Interviewer: How does a nanobody grip a largely helical surface where leucine, proline and methionine sit among charged side chains? It has to cover the greasy groups without stranding the charges.

Designer: That is the problem posed by this Pseudomonas immunity protein. Every structure and binding effect we discuss is computed, not measured.

Interviewer: The target sequence is MSIVEQIVKNESVEDVLTLFALNKGLPSLDMMFSRYRREVIISGEFLRVYRRLFDEGVLAPGDNIIAAKGPNWKEPKFLSDKRYAV

The starting nanobody is EVQLVESGGGLVQPGGSLRLSCTTSTSGFSIAAVGWYRQAPGKQRELVASIFGSGLPLYADSMKGRFTISRDNARNTVFLEMNNLTTEDTAVYYCNAKVEIRSWNLENYWGQGTQVTVSS

Backbone model:
């Protein structure tokens, strides 16, 4: 099981997007959830959380279609805890 | 091999409607998104609408419900329904496919473009 698969399956949609939206556009993020956690797409949670992260200032518009850190961005706990790094 | 075949452009009067079609063949590669971009003379190419592999549609803000994107999975065809057209919609419309050729890497493929002209 890849690191990406482990993160998508185990962490909140909010935390996954807070990290991965900084270097992946919506089509890639949609594909990640469609491949590993399809219920997040079907329920509408994916787009709802993505939009909320911009509304709350966690993410901000960046260059092209890739988001930048917003003023309220915080490192997700799984990253600061190094759950997936040796 | 990725192939895109576009159709449906032409000349219409203001207030009219057109439907564009884009049929894709990807030789088994996963499609992350298929969509439409347009370019008017002297302007930059801009997104009109896109539909993701999941079926989720995305529209540019300026399209405000006049355009509808949809997909026929059985025919690998994406449609753009354009309604209430104005002269500002005159442009070459390009189909774009974002295809995963290498793991998590998307390649852009473009159609030849189809002219849409809105003129009295």
């Amino acid at each position: 099981m890849s690191i990406v698969e482990q993160i998508v399956k185990n962490e909140s949609v909010e935390d996954v997007l807070t990290l991965f939206a900084l270097n992946k556009g919506l089509p890639s993020l949609d594909m990640m959830f469609s491949r590993y956690r399809r219920e997040v797409i079907i329920s509408g949670e994916f787009l709802r959380v993505y939009r909320r992260l911009f509304d709350e200032g966690v993410l901000a518009p960046g260059d092209n279609i890739i988001a930048a850190k917003g003023p309220n961005w915080k490192e997700p706990k799984f990253l600061s805890d190094k759950r997936y790094a040796v | 091999e990725v192939q895109l075949v576009e159709s449906g452009g032409g000349l219409v009067q203001p207030g009219g409607s057109l439907r564009l079609s884009c049929t894709t063949s990807t030789s088994g590669f996963s499609i992350a998104a298929v969509g439409w971009y347009r370019q008017a003379p002297g302007k930059q190419r801009e997104l009109v609408a896109s539909i993701f592999g999941s079926g989720l549609p995305l529209y540019a803000d300026s399209m405000k419900g006049r355009f509808t994107i949809s997909r026929d999975n059985a025919r690998n065809t994406v449609f753009l329904e354009m309604n209430n057209l104005t002269t500002e919609d005159t442009a070459v419309y390009y189909c774009n496919a974002k295809v995963e050729i290498r793991s998590w890497n998307l390649e852009n493929y473009w159609g030849q473009g189809t002219q849409v002209t809105v003129s009295s």

Numbering is sequential along each chain, without an antibody scheme. Mutations are always in the binder, and each candidate is compared with the parent sequence, the best so far.

Take S30->L with L56->E. In CDR1, S30 grazes target R35, while L56 in CDR2 rests on target F46 and L47. Do they push predicted affinity up or down?

Designer: Down, with no reliable pose. A carboxylate probably suits that greasy patch badly, though either mutation could be responsible.

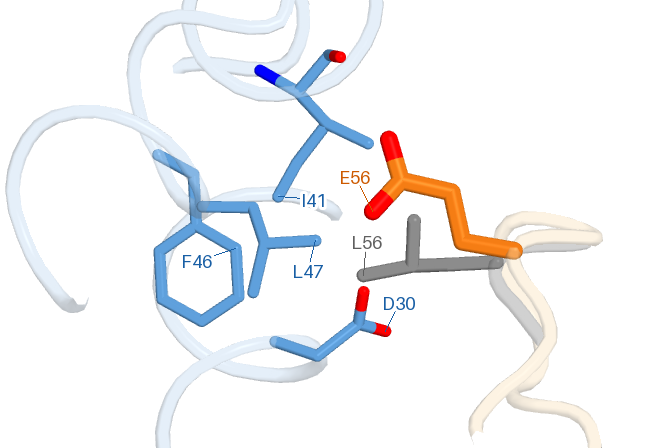
L56->E is laid onto the parent pose near target F46 and L47, with the old side chain gray, the new one orange and target residues blue. Throughout, dashed lines are the polar contacts of just the one model drawn; the description keeps to bonds found in a majority of the models.

Interviewer: F52 in CDR2 lies against target L26, P27 and D30. Is the F52->L candidate a poorer predicted binder than the parent sequence?

Designer: No, about equivalent, so it isn't kept. Leucine reaches the same residues, and binder L58 settles against target L26. An aromatic ring seems unnecessary here.

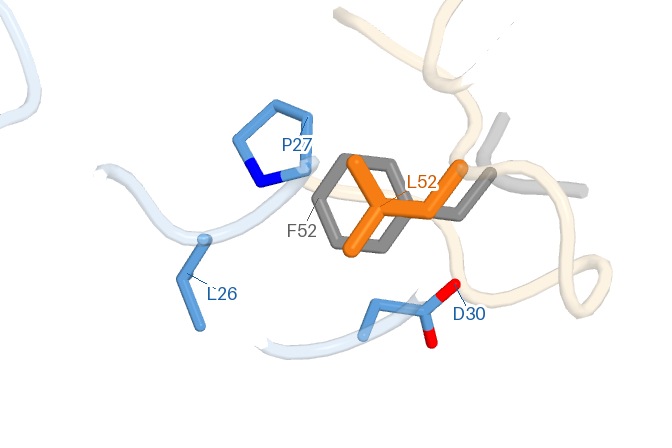
F52->L is shown with target L26, P27 and D30.

Interviewer: Determine whether predicted binding rises when that same phenylalanine undergoes F52->V.

Designer: No, it falls, and the pose is uncertain. Valine is shorter than leucine and branches next to the backbone, so it may not fill the space.

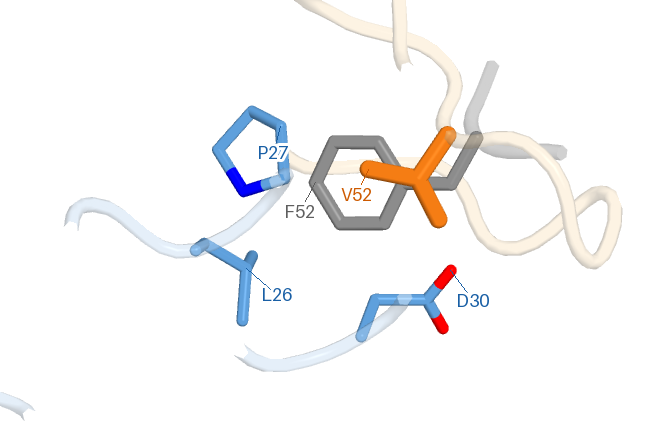
F52->V is shown with target L26, P27 and D30.

Interviewer: L58 in CDR2 only brushes target L26. Does L58->R move expected affinity up or down?

Designer: Down, without a dependable pose. A long, charged side chain may be awkward beside that leucine, but so faint a contact explains little.

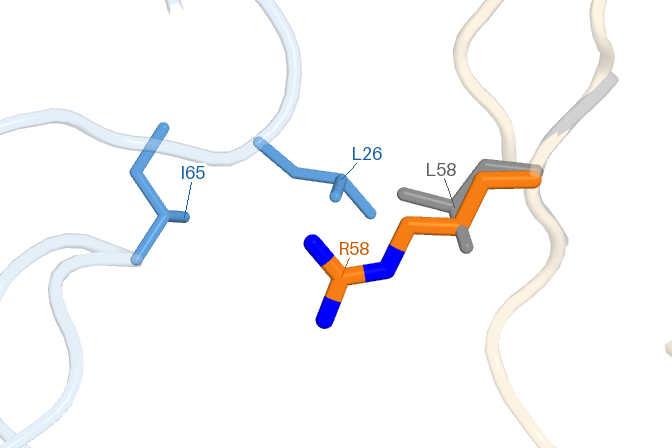
L58->R is shown with target L26 and I65.

Interviewer: W104 in CDR3 sits among target M31, M32, R35 and Y36. Is W104->F predicted to give a poorer binder?

Designer: No, a far better one, which becomes the parent sequence. Phenylalanine keeps those contacts, reaches target V4 and makes a backbone hydrogen bond to target S28. Binder N105 also gains a hydrogen bond to target K24. The smaller ring probably lets the loop seat more closely.

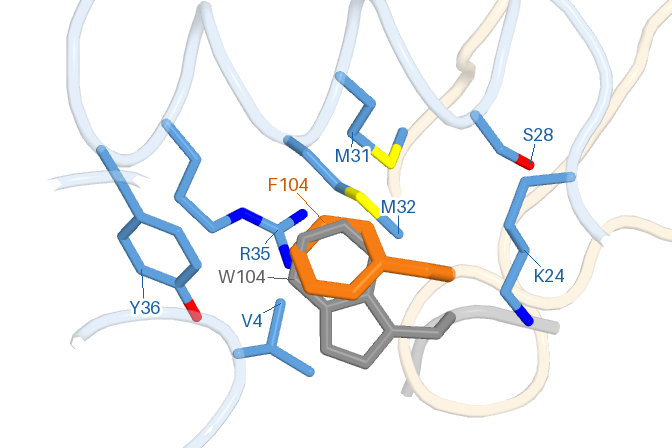
W104->F is shown with target V4, S28, M31, M32, R35 and Y36.

Interviewer: K98 in CDR3 leans on target P27. Does modelled binding rise after K98->W?

Designer: No, it falls sharply, and no convincing pose emerges. The bulky indole may lack room in these surroundings.

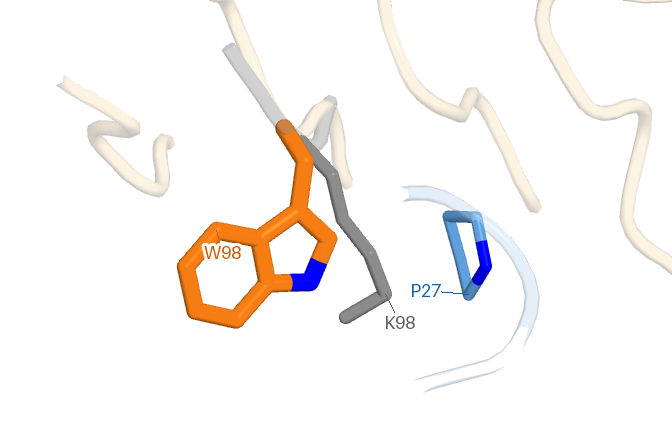
K98->W is laid onto the parent pose beside target P27.

Interviewer: I'd welcome your prediction for N105->G, at the CDR3 asparagine bonded to target K24. Up or down?

Designer: Far down, with the pose unresolved. Glycine has no side chain to offer the lysine and may also loosen the loop.

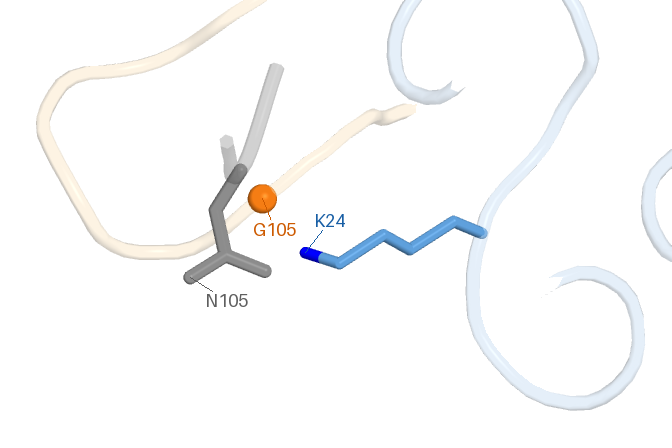
N105->G is shown with target K24.

Interviewer: G53 in CDR2 skims target D30, and N108 in CDR3 has no lasting contact. Does G53->L with N108->D make a poorer predicted binder?

Designer: No, a better one, and both are carried forward. L53 covers target M31 and S34, while binder S54 gains a backbone hydrogen bond to target D30. D108 stays off the target. Added nonpolar contact is a plausible reason, though neither mutation is tested alone.

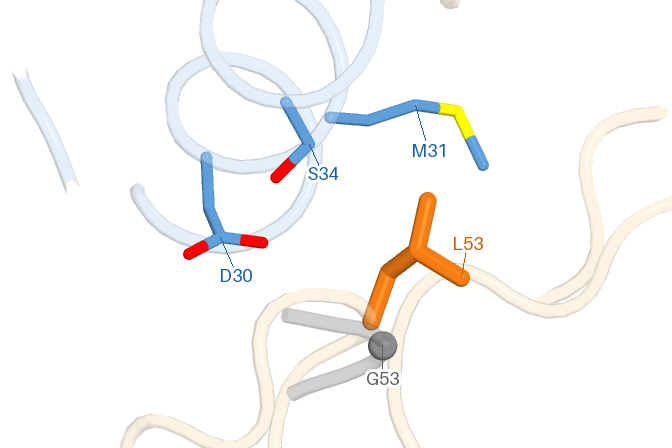
G53->L is shown with target D30, M31 and S34.

Interviewer: In this parent sequence, K98 still touches target P27. Determine whether K98->W raises predicted binding.

Designer: No, it drops steeply. Tryptophan meets target I65 but gives up P27, apparently a poor exchange.

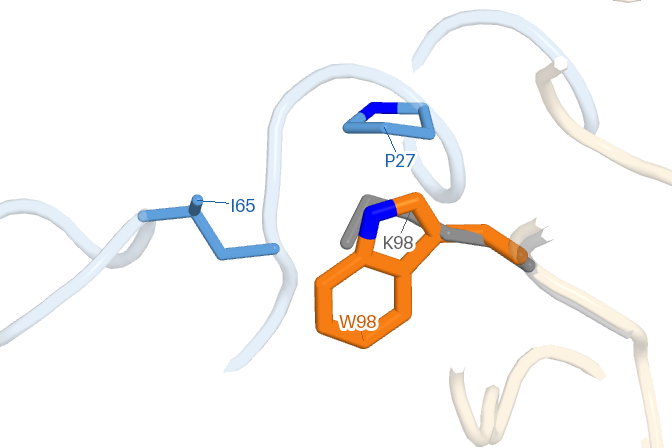
K98->W is shown with target P27 and I65.

Interviewer: Now F29->R, F52->L and P57->K. F52 touches target L26, P27 and D30, while F29 in CDR1 and P57 in CDR2 make no steady contact. Is expected affinity up or down?

Designer: Up, and all three stay. L52 preserves the contacts, binder S54 reaches target I41, and binder L58 meets target L26. Neither new charge engages the target. F52->L was neutral earlier, so the others may help indirectly, perhaps through loop shape.

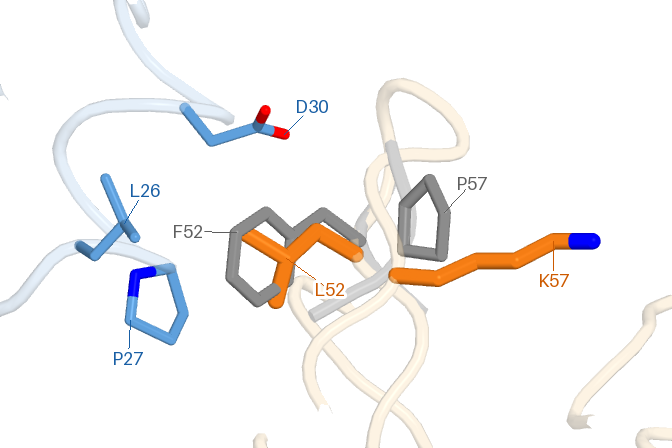
F52->L and P57->K are shown with target L26, P27 and D30.

Interviewer: Consider S54->R, L58->M and F104->S. S54 in CDR2 hydrogen-bonds to target D30 and touches I41, L58 meets target L26, and F104 fills the pocket around target M31 and Y36. Is this a poorer predicted binder?

Designer: Yes, far poorer, with no credible pose. Serine would leave the pocket largely empty, and arginine may crowd target D30, but their effects can't be separated.

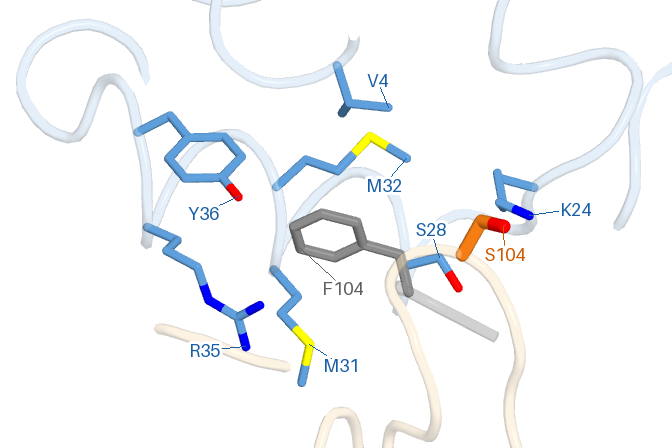
F104->S is laid onto the parent pose near target V4, M31, M32, R35 and Y36.

Interviewer: A32 in CDR1 nestles against target P27 and M31, and S54 holds target D30. Does computed binding rise after A32->K with S54->R?

Designer: No, it falls heavily, leaving the pose in doubt. Both put long cations where small residues sit close to the target, so crowding is likely. A nearby aspartate doesn't guarantee a useful salt bridge.

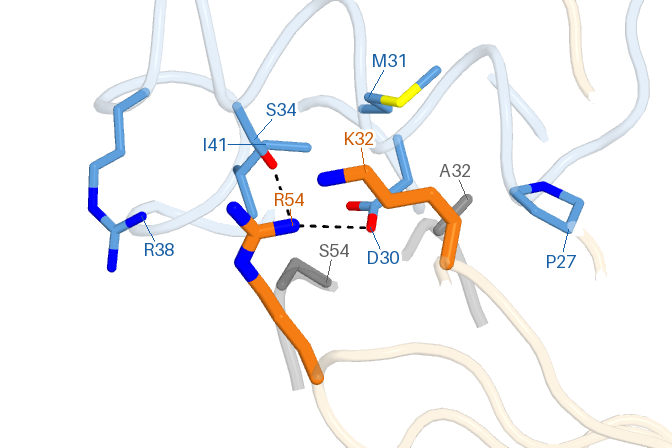
S54->R and A32->K are shown with target P27, D30, M31 and I41.

Interviewer: Next are L52->I, L53->A, S54->T and N105->E. On the target, L52 touches L26, P27 and D30, L53 covers M31 and S34, S54 bonds to D30, and N105 to K24. Which way does predicted affinity go?

Designer: Far down. I52 keeps its contacts, and T54 retains a hydrogen bond to target D30 but loses the backbone one. A53 and E105 disengage, binder A32 leaves target M31, and binder K98 leaves target P27. Those losses probably add up.

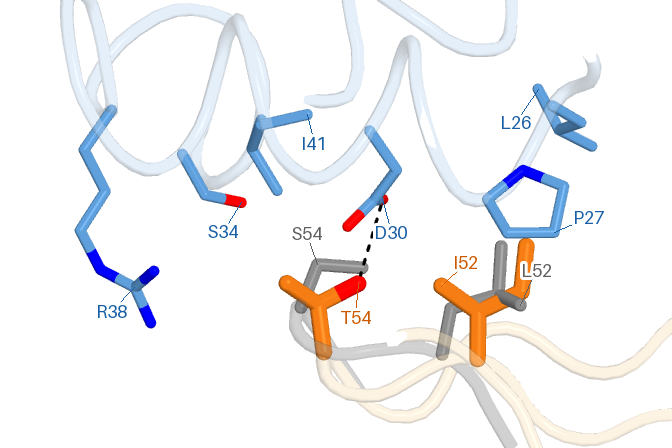
S54->T and L52->I are shown with target L26, P27, D30 and I41.

Interviewer: The present parent sequence also has K98 on target P27. Is its K98->W candidate a poorer binder in the model?

Designer: Yes, much poorer. Tryptophan again trades P27 for target I65, and the pose shifts. Binder S54 loses target I41, and binder N105 loses target K24, suggesting that the ring displaces the nanobody.

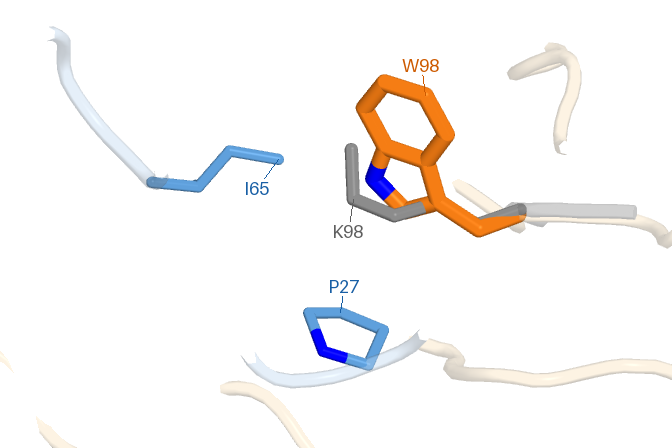
K98->W is shown beside target P27 and I65.

Interviewer: Take I31->R, L52->Y, S54->N and L56->I. I31 in CDR1 grazes target M31, L52 lies on target L26 and P27, S54 bonds to target D30, and L56 touches target L47. Does predicted binding rise?

Designer: No, it falls a long way, with no trustworthy pose. Larger polar groups might disrupt the fit around target D30, but no single cause can be identified.

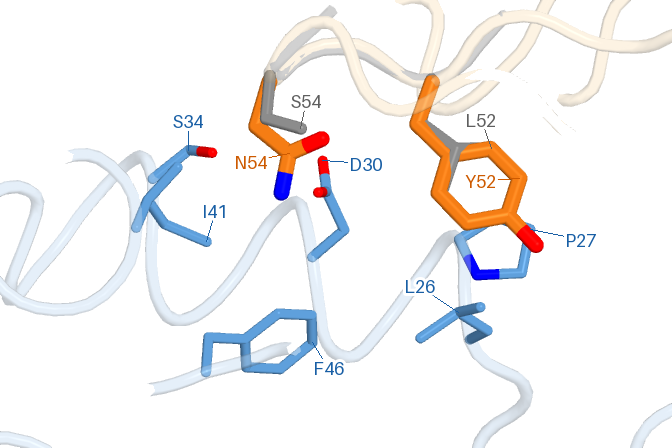
L52->Y and S54->N are laid onto the parent pose near target L26, P27, D30 and I41.

Interviewer: What about S30->D, S54->V, L58->F and F104->E? S30 brushes target M31 and R35, S54 holds target D30, L58 meets target L26, and F104 occupies its pocket. Up or down, by prediction?

Designer: Far down, and no pose stands out. Valine lacks serine's hydroxyl, and glutamate would bring charge into a mostly nonpolar pocket. Either could contribute.

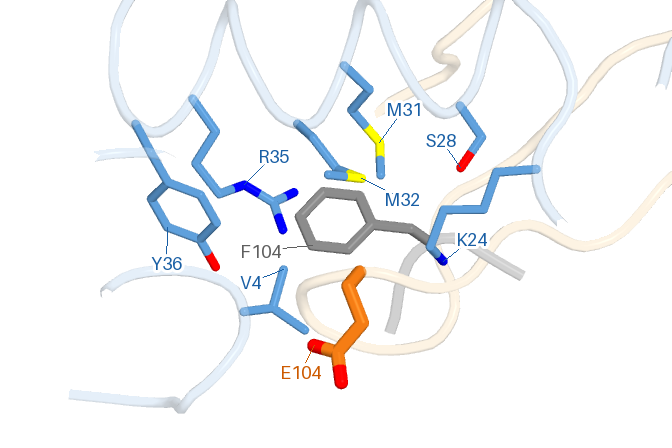
F104->E is shown with target V4, M31, M32, R35 and Y36.

Interviewer: With L53 on target M31 and S34, S54 on target D30 and L58 on target L26, do L53->Y, S54->I and L58->V give a poorer predicted binder?

Designer: Yes, far poorer. Y53 keeps its contacts and adds a backbone bond to target D30, but I54 abandons that aspartate, lying against target S34, R38 and I41. V58 scarcely reaches target L26, and the binder also loses target L47, V4 and K24 contacts. The extra bulk may unseat the loops.

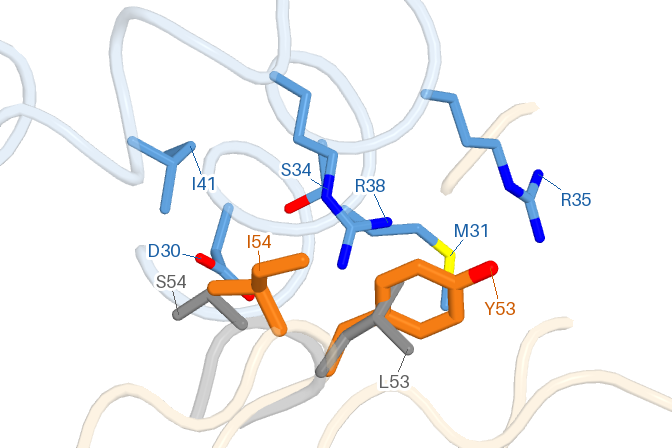
S54->I and L53->Y are shown with target D30, M31, S34, R38 and I41.

Interviewer: Try A32->G, A33->S, L56->I and K98->W. A32, its CDR1 neighbour A33, and K98 all touch target P27. A32 also meets target M31, and L56 meets target L47. Determine whether predicted binding rises.

Designer: Yes, it rises, giving a new parent sequence. W98 now spans target P27, N64 and I65. S33 stays on P27, G32 makes only glancing contact, and I56 covers target F46 and L47. Binder L106 gains target M31, while binder L58 eases off target L26. Since tryptophan alone fares badly, its companions may accommodate it, perhaps through the space glycine frees. No candidate isolates that effect.

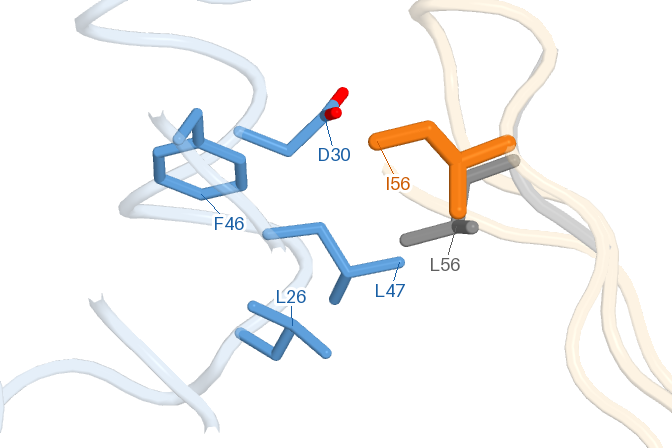
L56->I is shown with target L26, D30, F46 and L47.

Interviewer: G32 skims target P27 and M31, L52 rests on target L26, P27 and D30, and L58 grazes target L26 and R51. Do G32->D, L52->I and L58->T push expected affinity up or down?

Designer: Far down, with no reliable pose. Aspartate may crowd the tight space by target P27, though the other mutations could share the blame.

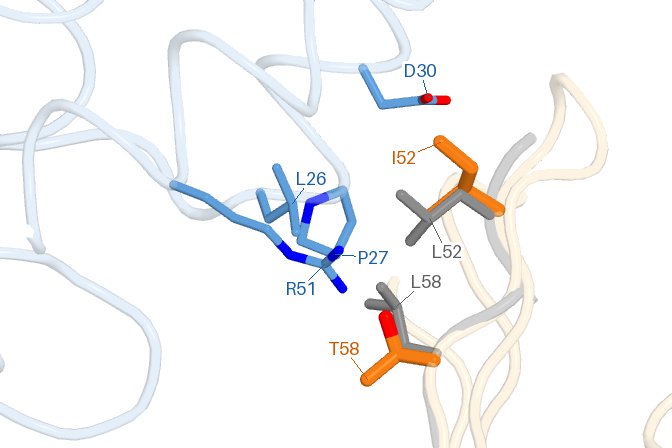
L52->I and L58->T are laid onto the parent pose near target L26, P27, D30 and R51.

Interviewer: Which design comes out best overall?

Designer: The one combining F29->R, A32->G, A33->S, F52->L, G53->L, L56->I, P57->K, K98->W, W104->F and N108->D. It has a confidently modelled interface and is predicted to bind far better than the start.

Its sequence is EVQLVESGGGLVQPGGSLRLSCTTSTSGRSIGSVGWYRQAPGKQRELVASILLSGIKLYADSMKGRFTISRDNARNTVFLEMNNLTTEDTAVYYCNAWVEIRSFNLEDYWGQGTQVTVSS

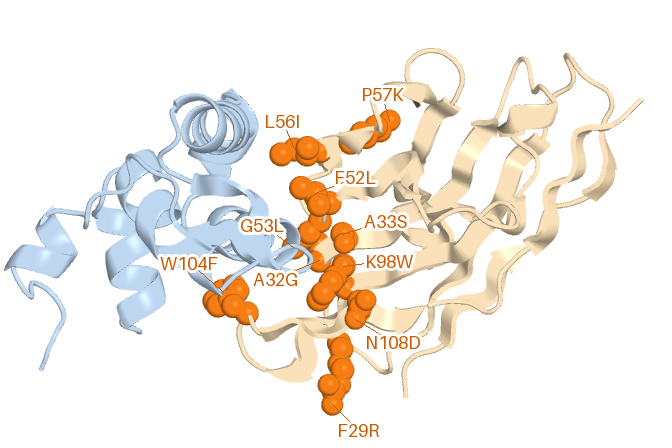
The whole final complex is shown with the target pale blue, the binder pale orange and side chains that differ from the start as orange spheres.

Interviewer: So what does this target want from a binder?

Designer: The predictions favor nonpolar groups of the right size. Binder 104 prefers phenylalanine to tryptophan among target V4, M31, M32, R35 and Y36. Leucine at binder 52, 53 and 106 covers the stretch from target L26 to M31, and an aliphatic residue at binder 56 suits target F46 and L47.

They also favor keeping the polar partners: binder S54 for target D30, and binder N105 for target K24. In the best design, binder E100 forms a salt bridge with target R35, and binder S30 hydrogen-bonds to it. Binder 32 and 33 stay small beside target P27.

They disfavor valine at binder 52, arginine at 58, glycine at 105, and tryptophan at 98 without accompanying changes. Charge at binder 32, 56 or 104 and anything larger than serine at 54 also look risky, although that evidence comes only from combined mutations.